The target is a GNAT family acetyltransferase from Clostridia.

Target sequence, possibly one domain of the protein: MLELKDFMPVNFLKKEKFTGSHNGMRFRMEKLDLDGEDGPRLGVTIWPEPYGYDATPEEEKEQQILSFDADGIAKGVDWLNEQFEGQKARWKAVSRG

Starting antibody Fv, with VH and VL each numbered sequentially: VH: QVQLQESGPGLVKPSETLSLTCTVSGFLDSLTLLHWVRQAPGKGLEWLGVIWYSGDTDYNTPFTSRLTISVDTSKNQFSLKLSSVTAADTAVYYCARNDYEDDFHWGQGTLVTVSS VL: EIVLTQSPDFQSVTPKEKVTITCRASQSVLIYLHWYQQKPDQSPKLLIKHASTLLSGIPSRFSGSGSGTDFTLTINSLEAEDAATYYCQQSFDYPVTFGQGTKLEIK

Predicted structure:
């Protein structure tokens, strides 16, 4: 189970992207500047192992867009755990641990 | 093992520029953050700013016009320049480092007195 | 800017008593709240990170709790060496901010 202490605060996400893995599920948290919006959003993306974000086809990625603040980060971690449990067969198919 | 050491003059005249250097032993990488924090005598802790290994900076609002933080990666040093100092800038100045783990590693601090 | 307000500012305590110090943030910092101890003429010493994680080498009488906006540092049986000033610090957003400090003295 992913926990908030495994992630980065908003001051980090203002400057950097945070990428990790959880038993076959890869993920990235990042600041997004979306067209037509006043200010940044939080993008949380998942995809299956073994490749990194840039090497993974877009059709294999799923993204949630949330507020760029404490609430959005907390909801992002919840969403990651929901997607891990909700697609468990997908992650087991690529996990070798 | 990470160690930080502040250096610079202990006495600075009013209206001049306070200049300090922090020497950091240990490995620096793209996730390294280098901070300056100060503490006026008998007062609390005040964060001045941070420099990312990349050279990007964020300064505390009261200091944006007077503060410059820079890094020299070839010497594992980063520096503080605070211009137009007054007696209110008398403090112990600490450098600190954290990586992505959110733990500050603090220097021992150096007292800088602003006096004529 | 995230303001951290500690309570109390000062407390004179008898050894072996339980001490509780609170820190309230003006907006949520999730779990990115840390506790420091500072003795005279020393650098701040990290006791607890991420609200509740006790650092290696820190006595088990120290504990932390809370998340979001309300945090507590507890010393379960105060010892004479615990006389110091205690600060909370948030690392959730810039500027990094500290509480105003809580000074503990021994009666």
């Amino acid at each position: 189970m992913l926990e908030l202490k495994d992630f980065m605060p908003v001051n980090f996400l203002k400057k950097e992207k945070f990428t990790g893995s959880h038993n076959g599920m890869r993920f990235r948290m990042e600041k997004l500047d979306l067209d037509g919006e006043d200010g940044p959003r939080l993008g949380v993306t998942i995809w299956p192992e073994p490749y990194g974000y840039d090497a993974t086809p877009e059709e294999e990625k799923e993204q949630q867009i949330l507020s760029f603040d404490a609430d959005g980060i907390a909801k992002g971690v919840d969403w990651l755990n929901e997607q891990f449990e909700g697609q468990k067969a997908r992650w087991k198919a690529v996990s070798r641990g | 093992q990470v160690q930080l050491q502040e250096s610079g003059p202990g006495l600075v005249k009013p209206s001049e520029t306070l200049s300090l250097t922090c020497t950091v032993s240990g490995f620096l990488d793209s996730l390294t953050l280098l901070h300056w924090v100060r503490q006026a005598p008998g007062k609390g802790l005040e964060w001045l700013g941070v420099i990312w290994y990349s050279g990007d900076t964020d300064y505390n609002t009261p200091f944006t016009s007077r503060l410059t933080i820079s890094v020299d990666t070839s010497k594992n040093q980063f520096s503080l320049k605070l211009s137009s100092v007054t007696a209110a800038d008398t403090a112990v100045y600490y450098c600190a480092r954290n990586d992505y783990e959110d733990d500050f590693h603090w220097g021992q601090g150096t007292l800088v007195t602003v006096s004529s | 800017e995230i303001v951290l307000t500690q309570s109390p500012d000062f407390q004179s305590v008898t050894p072996k008593e339980k001490v509780t110090i609170t820190c309230r943030a003006s907006q949520s910092v999730l779990i990115y709240l840390h506790w420091y101890q500072q003795k005279p003429d020393q650098s701040p010493k990290l006791l607890i990170k991420h609200a509740s994680t006790l650092l290696s080498g820190i006595p088990s009488r120290f504990s932390g709790s809370g998340s979001g906006t309300d945090f507590t540092l507890t010393i379960n049986s105060l010892e004479a060496e615990d006389a110091a000033t205690y600060y909370c610090q948030q690392s959730f957003d810039y500027p990094v901010t500290f509480g105003q400090g809580t000074k503990l003295e021994i009666k």

Every structure and every effect on binding described here is predicted by computation, and none is measured.

The first round changes VL Leu30 to Tyr, and predicted binding is far weaker. In the parent sequence, the best design so far, this CDR-L1 leucine rests on a nonpolar patch formed by target Leu4, Ala70 and Ile73. The variant cannot be placed on the target with confidence, so its contacts are unknown. A long, rigid ring with a polar tip probably fits the patch poorly. Leucine stays.

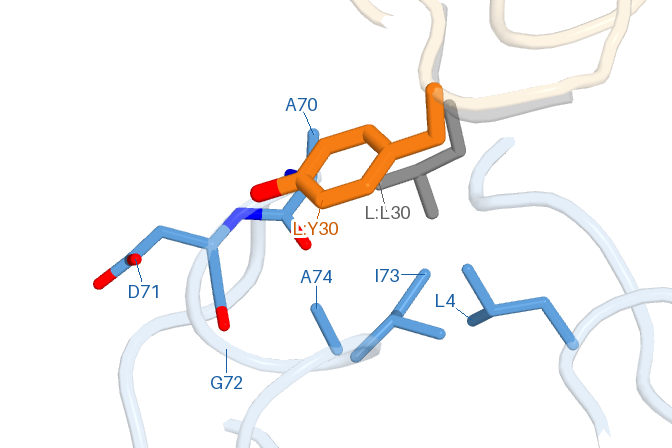
VL Leu30 (gray) to Tyr (orange), with the variant laid onto the parent's pose near target Leu4, Ala70, Ile73 and Ala74 (blue). Each close-up shows one of several predicted models, with close polar atoms joined by dashes; the discussion ignores those that don't recur across predictions.

Round two takes VH Asp102 to Met, which comes out ahead in the prediction. The aspartate, in CDR-H3, has no steady contact with the target, whereas methionine reaches target Pro9. A flexible, nonpolar side chain plausibly suits the proline ring better than a short carboxylate that prefers water. Met102 joins the parent sequence.

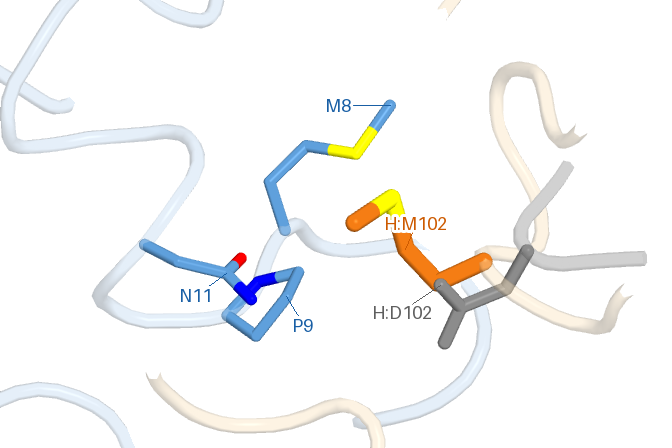
VH Asp102 to Met, beside target Met8, Pro9 and Asn11.

With VH Asp56 to Thr in round three, predicted binding is reduced. Either residue at this CDR-H2 position only grazes target Lys15, so the contacts do not explain the difference. Opposite charges attract even without close contact, and the loss of a negative charge near the lysine may be responsible. Aspartate is kept.

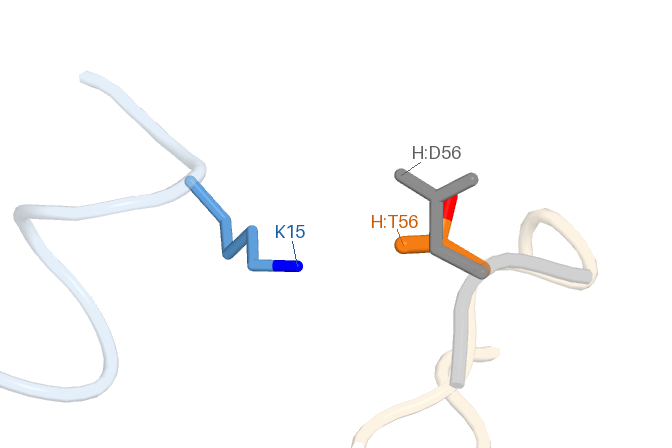
VH Asp56 to Thr, near target Lys15.

Round four combines VH Trp52 to Thr with VL Phe92 to Val, and the pair falls far behind in the prediction. In the parent, the CDR-H2 tryptophan lies against target Phe12, Lys15 and Glu16, while the CDR-L3 phenylalanine covers target Pro9, Val10, Ala70 and Ile73. No reliable bound structure emerges for the variant. Two small, branched side chains presumably cannot supply the surface of the aromatic rings, though the loss cannot be divided between them. Neither is kept.

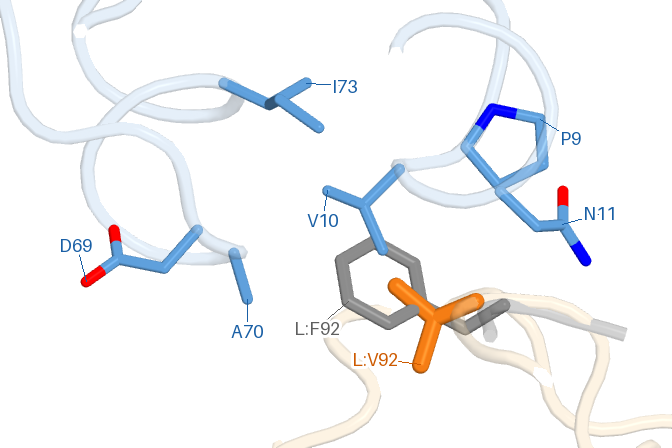
VL Phe92 to Val, superimposed on the parent's pose among target Pro9, Val10, Ala70 and Ile73.

In round five, VL Tyr32 to Ile makes predicted binding much weaker. The CDR-L1 tyrosine lies over target Met8 and Pro9 and forms hydrogen bonds to the backbone of target Leu4 and Phe7. Isoleucine retains only a glancing contact with Pro9, and neighboring VL Ile31 loses its contact with target Leu4. Being nonpolar is apparently insufficient here without the reach and breadth of a ring. The replacement is dropped.

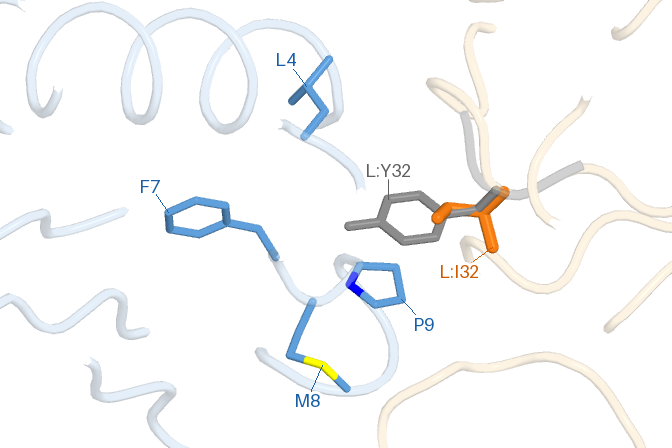
VL Tyr32 to Ile, with target Leu4, Phe7, Met8 and Pro9.

Round six pairs VH Trp52 to Met with VL Tyr32 to Val, and predicted binding is greatly reduced. Methionine keeps the contact with target Lys15 but gives up Phe12 and Glu16, and VH Leu31 in CDR-H1 also parts from Phe12. Valine, like isoleucine before it, merely brushes target Pro9. The previous round suggests that the VL replacement could account for much of the loss, leaving the cost of methionine uncertain. The parent sequence stands.

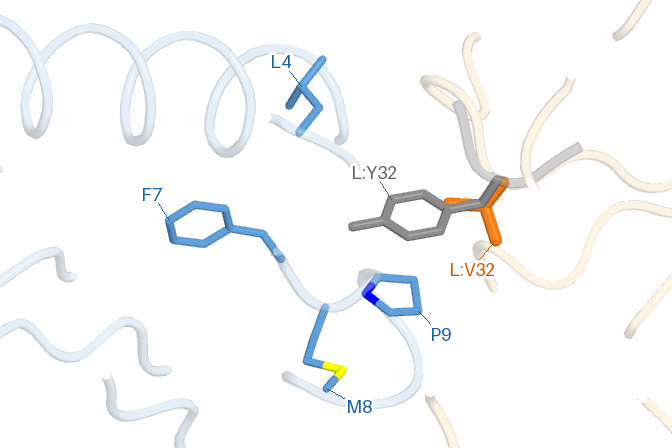
VL Tyr32 to Val, with target Leu4, Phe7, Met8 and Pro9.

Round seven introduces VH Phe104 to Tyr and VL Ser91 to Gly, and predicted binding is stronger. Neither ring at VH 104, in CDR-H3, touches the target consistently. At VL 91, in CDR-L3, glycine preserves serine's backbone hydrogen bond to target Asn11, and the backbone of adjacent VL Phe92 gains a further bond to that asparagine. Glycine may let the loop adjust, but the improvement cannot be assigned to either replacement from this pair. Both are carried forward.

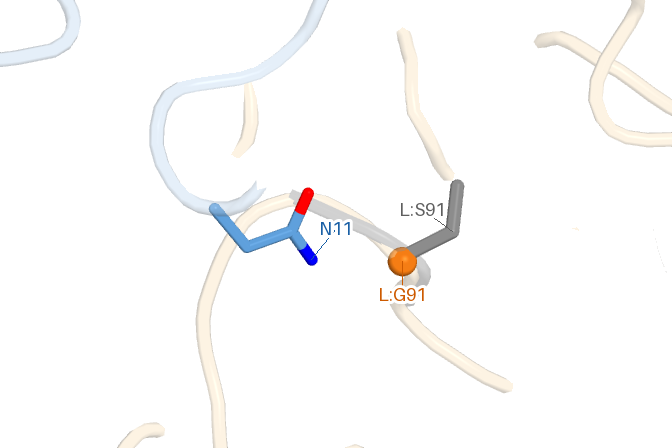
VL Ser91 to Gly, beside target Asn11.

VH Glu101 to Lys, in round eight, leaves predicted binding essentially unchanged. Neither residue at this CDR-H3 position has a lasting target contact, which probably explains why a charge reversal is tolerated. Elsewhere, VL His50 picks up target Lys5, while VH Tyr100 loses a contact with target Phe18. The parent keeps glutamate.

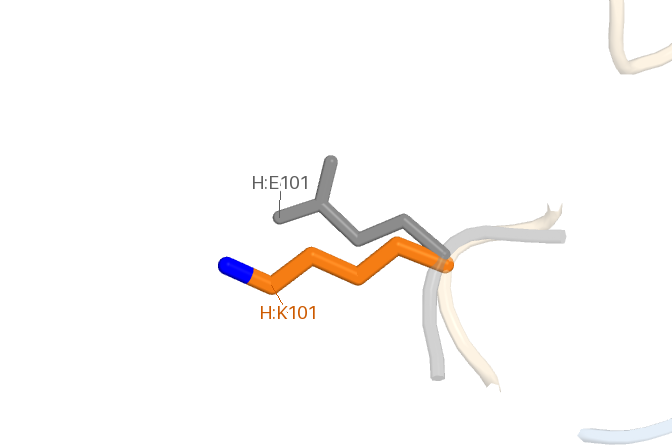
VH Glu101 to Lys, with no target residue close enough to be drawn.

Round nine changes VL Phe92 to Tyr, and the variant comes out behind in the prediction. Tyrosine preserves the main-chain hydrogen bonds to target Val10 and Asn11 and still meets Pro9, Val10 and Ala70. It adds a hydrogen bond to the backbone of target Ala70 but loses contact with Ile73. A hydroxyl must shed water to enter a nonpolar site, and the new bond may not repay that cost and the lost packing. Phenylalanine remains.

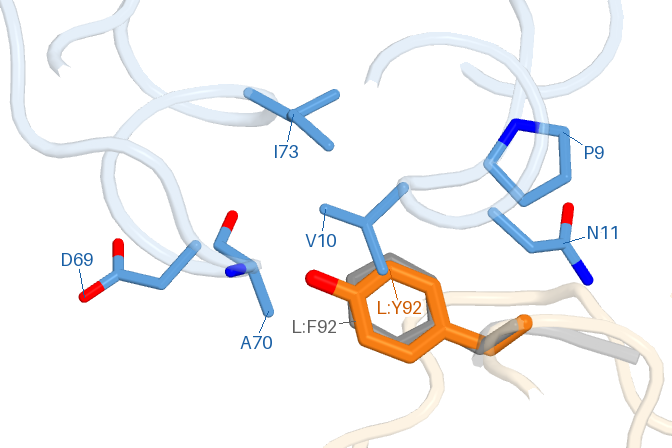
VL Phe92 to Tyr, among target Pro9, Val10, Asn11, Ala70 and Ile73.

In round ten the replacement is VL Tyr32 to Trp, and predicted binding is improved. Tyrosine's hydrogen bonds to the backbone of target Leu4 and Phe7 disappear, but the indole spreads over Phe7 as well as Met8 and Pro9. VL His50 also gains contact with target Lys5, while VH Tyr100 leaves target Phe18. Taken with the isoleucine and valine variants, this suggests that broad aromatic coverage matters more here than the hydrogen bonds. Trp32 enters the parent sequence.

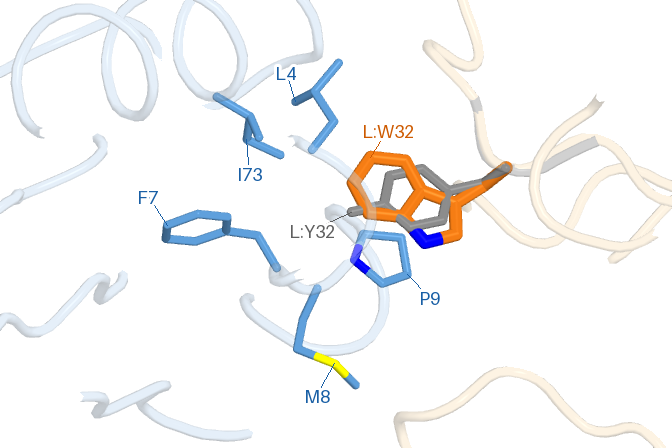
VL Tyr32 to Trp, with target Leu4, Phe7, Met8, Pro9 and Ile73.

Round eleven makes two adjacent replacements, VL Phe92 to Ser and VL Asp93 to Tyr, and predicted binding is weaker. Serine keeps the backbone bonds to target Asn11 but loses the one to Val10 and all of the ring's packing. Tyrosine still touches target Val10, adds Asp69 and Ala70, and bonds to the Ala70 backbone, at the price of aspartate's salt bridge to target Lys14.

The changes spread across the interface. VH Asp58 switches its salt bridge from target Lys15 to Lys14, VH Leu33 meets target Phe12, and VH Tyr100 bonds to the backbone of target Asp6. Meanwhile VH Trp52 loses target Glu16, and VL Trp32 loses target Phe7. The gains apparently fail to offset the losses, and both replacements are discarded.

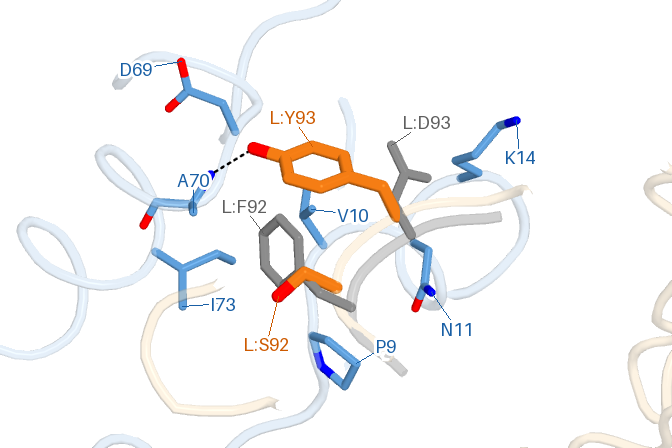
VL Phe92 to Ser and VL Asp93 to Tyr, near target Val10, Asn11, Lys14, Asp69 and Ala70.

Round twelve joins VH Asp58 to Tyr with VL Trp32 to Asn, and predicted binding drops sharply. In CDR-H2, the salt bridge to target Lys15 is lost and tyrosine finds no stable partner. The small, polar asparagine touches only Pro9 of the target stretch that tryptophan covers. VH Trp52 also loses target Phe12 and Glu16, and VH Met102 loses target Pro9. The result fits a need for a large ring at VL 32, although the missing salt bridge may contribute. Neither replacement is retained.

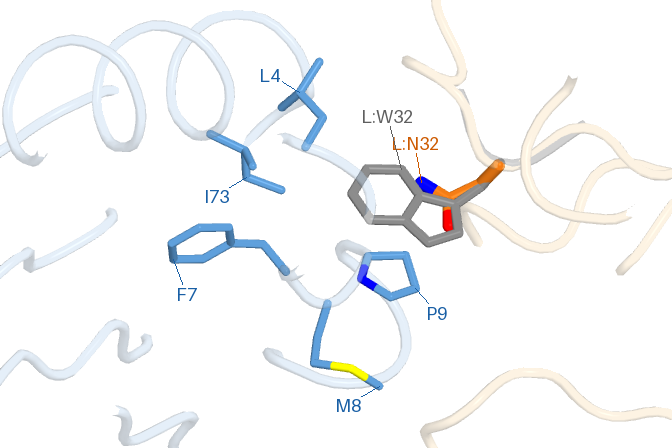
VL Trp32 to Asn, with target Leu4, Phe7, Met8, Pro9 and Ile73.

After VL Phe92 to Trp in round thirteen, predicted binding is about the same. Tryptophan keeps the backbone hydrogen bonds and all of phenylalanine's packing, including the contact with target Ile73 that tyrosine loses. It also reaches target Asp69, to no evident benefit. The site seems to accept a larger ring provided the nonpolar patch stays covered. The parent retains Phe92.

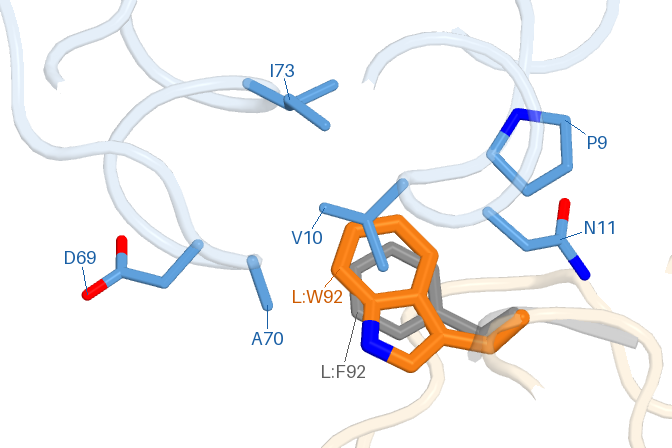
VL Phe92 to Trp, among target Pro9, Val10, Asp69, Ala70 and Ile73.

Round fourteen, VH Tyr100 to Phe, comes out level in the prediction. Both CDR-H3 rings lean on target Met8, and phenylalanine also touches target Phe18. The hydroxyl appears dispensable, but removing it brings no clear gain, so tyrosine stays.

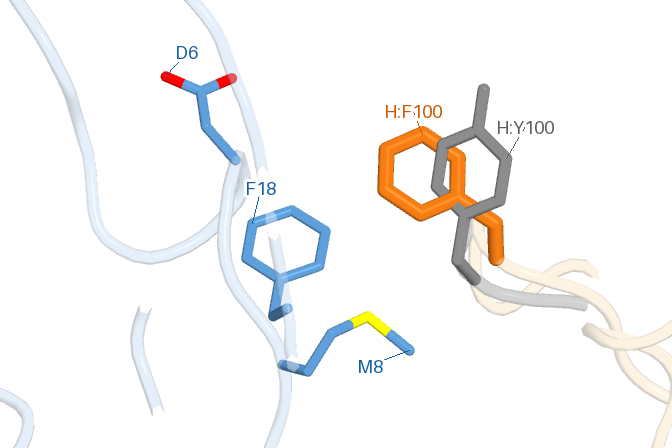
VH Tyr100 to Phe, near target Asp6, Met8 and Phe18.

Round fifteen returns VL Gly91 to Ser, with predicted binding practically unchanged. The hydrogen bond from this position to target Asn11 persists, as it comes from the backbone. VL Phe92 loses its additional bond to Asn11, and VH Trp52 loses target Glu16. In the current parent, then, glycine and the extra bond seem to matter little. This leaves open a role for VH Tyr104 in round seven, though no target contact explains one. Glycine is kept.

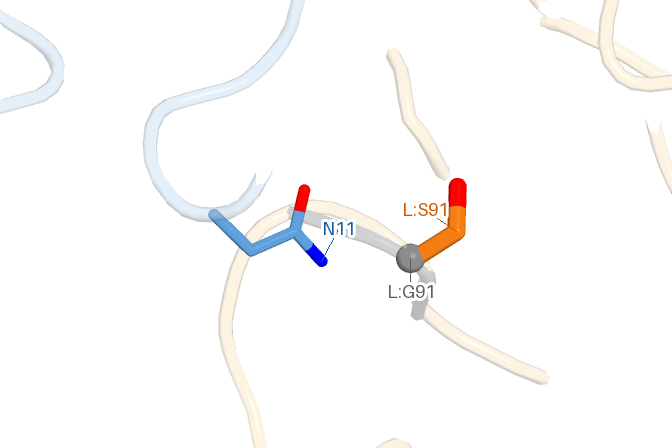
VL Gly91 to Ser, beside target Asn11.

In round sixteen, VL Tyr94 to Phe makes no appreciable difference to predicted binding. Either CDR-L3 ring sits against target Asn11, suggesting that this contact needs no hydroxyl. Other contacts rearrange: VH Leu31 moves from target Phe12 to Glu16, VH Leu33 gains target Phe12, VH Trp52 trades target Glu16 for Asn11, and VH Asp58 loses its salt bridge to target Lys15. The parent sequence is left as it is.

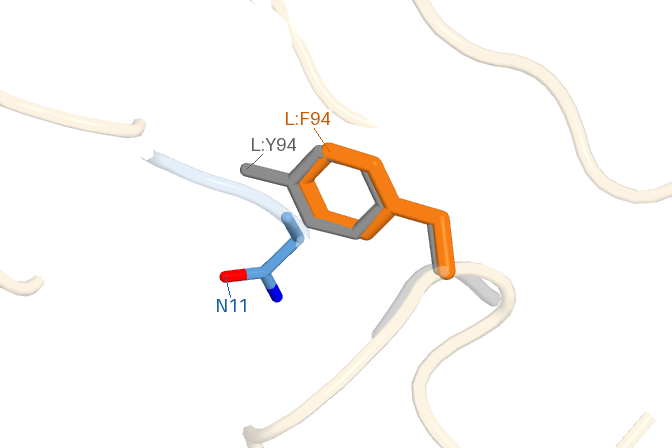
VL Tyr94 to Phe, beside target Asn11.

Round seventeen combines VL Leu30 to Glu with VL Gly91 to Leu and comes out far behind in the prediction. The variant has no dependable placement on the target, so any explanation rests on the parent's contacts. Glutamate would bring a charge to the nonpolar patch of target Leu4, Ala70 and Ile73, and leucine could crowd the place where the VL backbone bonds to target Asn11. Either or both may be responsible, and neither is adopted.

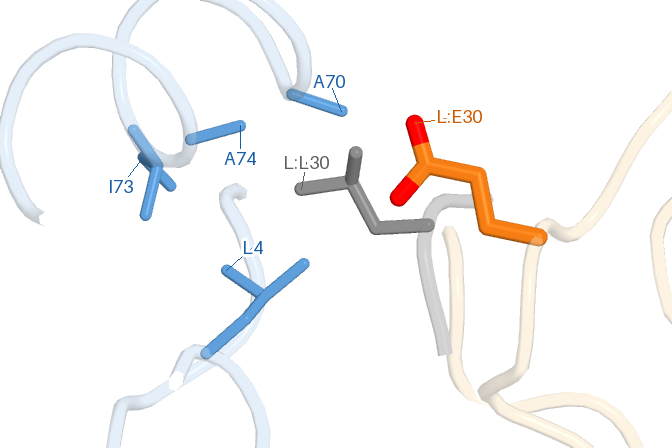
VL Leu30 to Glu, overlaid on the parent's pose near target Leu4, Ala70, Ile73 and Ala74.

Round eighteen changes VL His50 to Trp, and predicted binding holds roughly steady. Both rings at this CDR-L2 position lie against target Lys5, and the larger one finds no additional partner. Histidine stays.

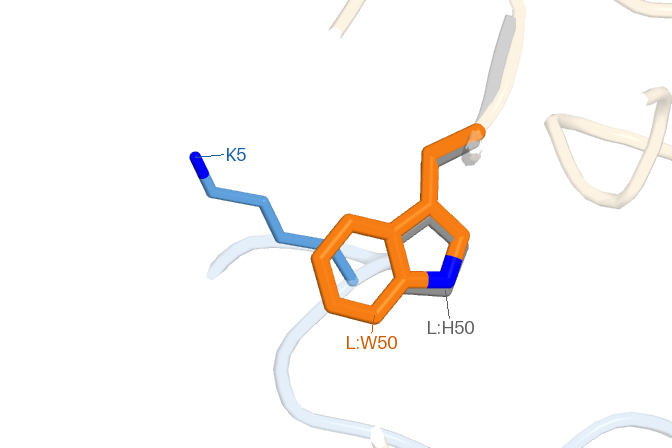
VL His50 to Trp, beside target Lys5.

The best design overall is the parent sequence established in round ten. It carries VH Asp102 to Met, VH Phe104 to Tyr, VL Tyr32 to Trp and VL Ser91 to Gly. Its predicted binding is far stronger than that of the starting Fv, and its interface is modelled with confidence.

Its sequence is: VH: QVQLQESGPGLVKPSETLSLTCTVSGFLDSLTLLHWVRQAPGKGLEWLGVIWYSGDTDYNTPFTSRLTISVDTSKNQFSLKLSSVTAADTAVYYCARNDYEMDYHWGQGTLVTVSS VL: EIVLTQSPDFQSVTPKEKVTITCRASQSVLIWLHWYQQKPDQSPKLLIKHASTLLSGIPSRFSGSGSGTDFTLTINSLEAEDAATYYCQQGFDYPVTFGQGTKLEIK

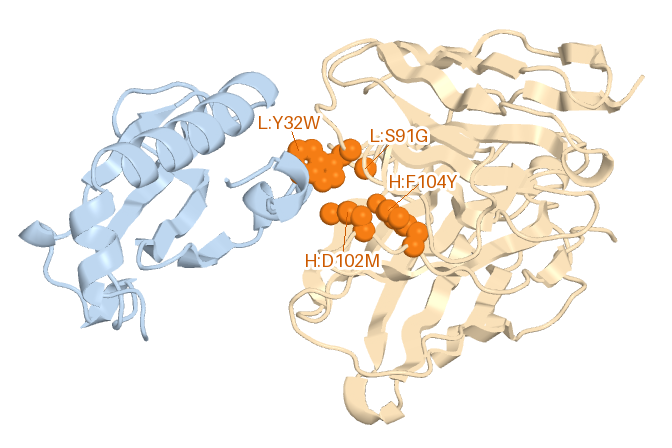
The whole final complex, with the target in pale blue, the binder in pale orange and the side chains that differ from the start as orange spheres.

Against this target, the predictions favor close nonpolar coverage of Leu4, Phe7 through Val10, Ala70 and Ile73, supplied largely by VL. They favor leucine at VL 30 and a broad aromatic ring at VL 32, where tryptophan leads tyrosine. VL 92 does best with phenylalanine or tryptophan, and VH 102 does better with methionine than aspartate against target Pro9. Glycine and serine both serve at VL 91, where the CDR-L3 backbone bonds to target Asn11.

Alongside this core, the favored design keeps VH Trp52 over target Phe12, Lys15 and Glu16, and places the acidic VH Asp56, VH Asp58 and VL Asp93 near target Lys14 and Lys15. Of these binder residues only Asp56 is tested alone, so the case for the others is less direct. There is latitude for phenylalanine at VH 100 or VL 94, lysine at VH 101 and tryptophan at VL 50.

The predictions disfavor tyrosine at VL 30 or VL 92, smaller nonaromatic residues at VL 32, and threonine at VH 56. Paired replacements also caution against shrinking VH 52 or VL 92, putting a charge at VL 30 and adding bulk at VL 91. Where a variant trades nonpolar coverage of this surface for a side-chain hydrogen bond, the predictions favor keeping the coverage.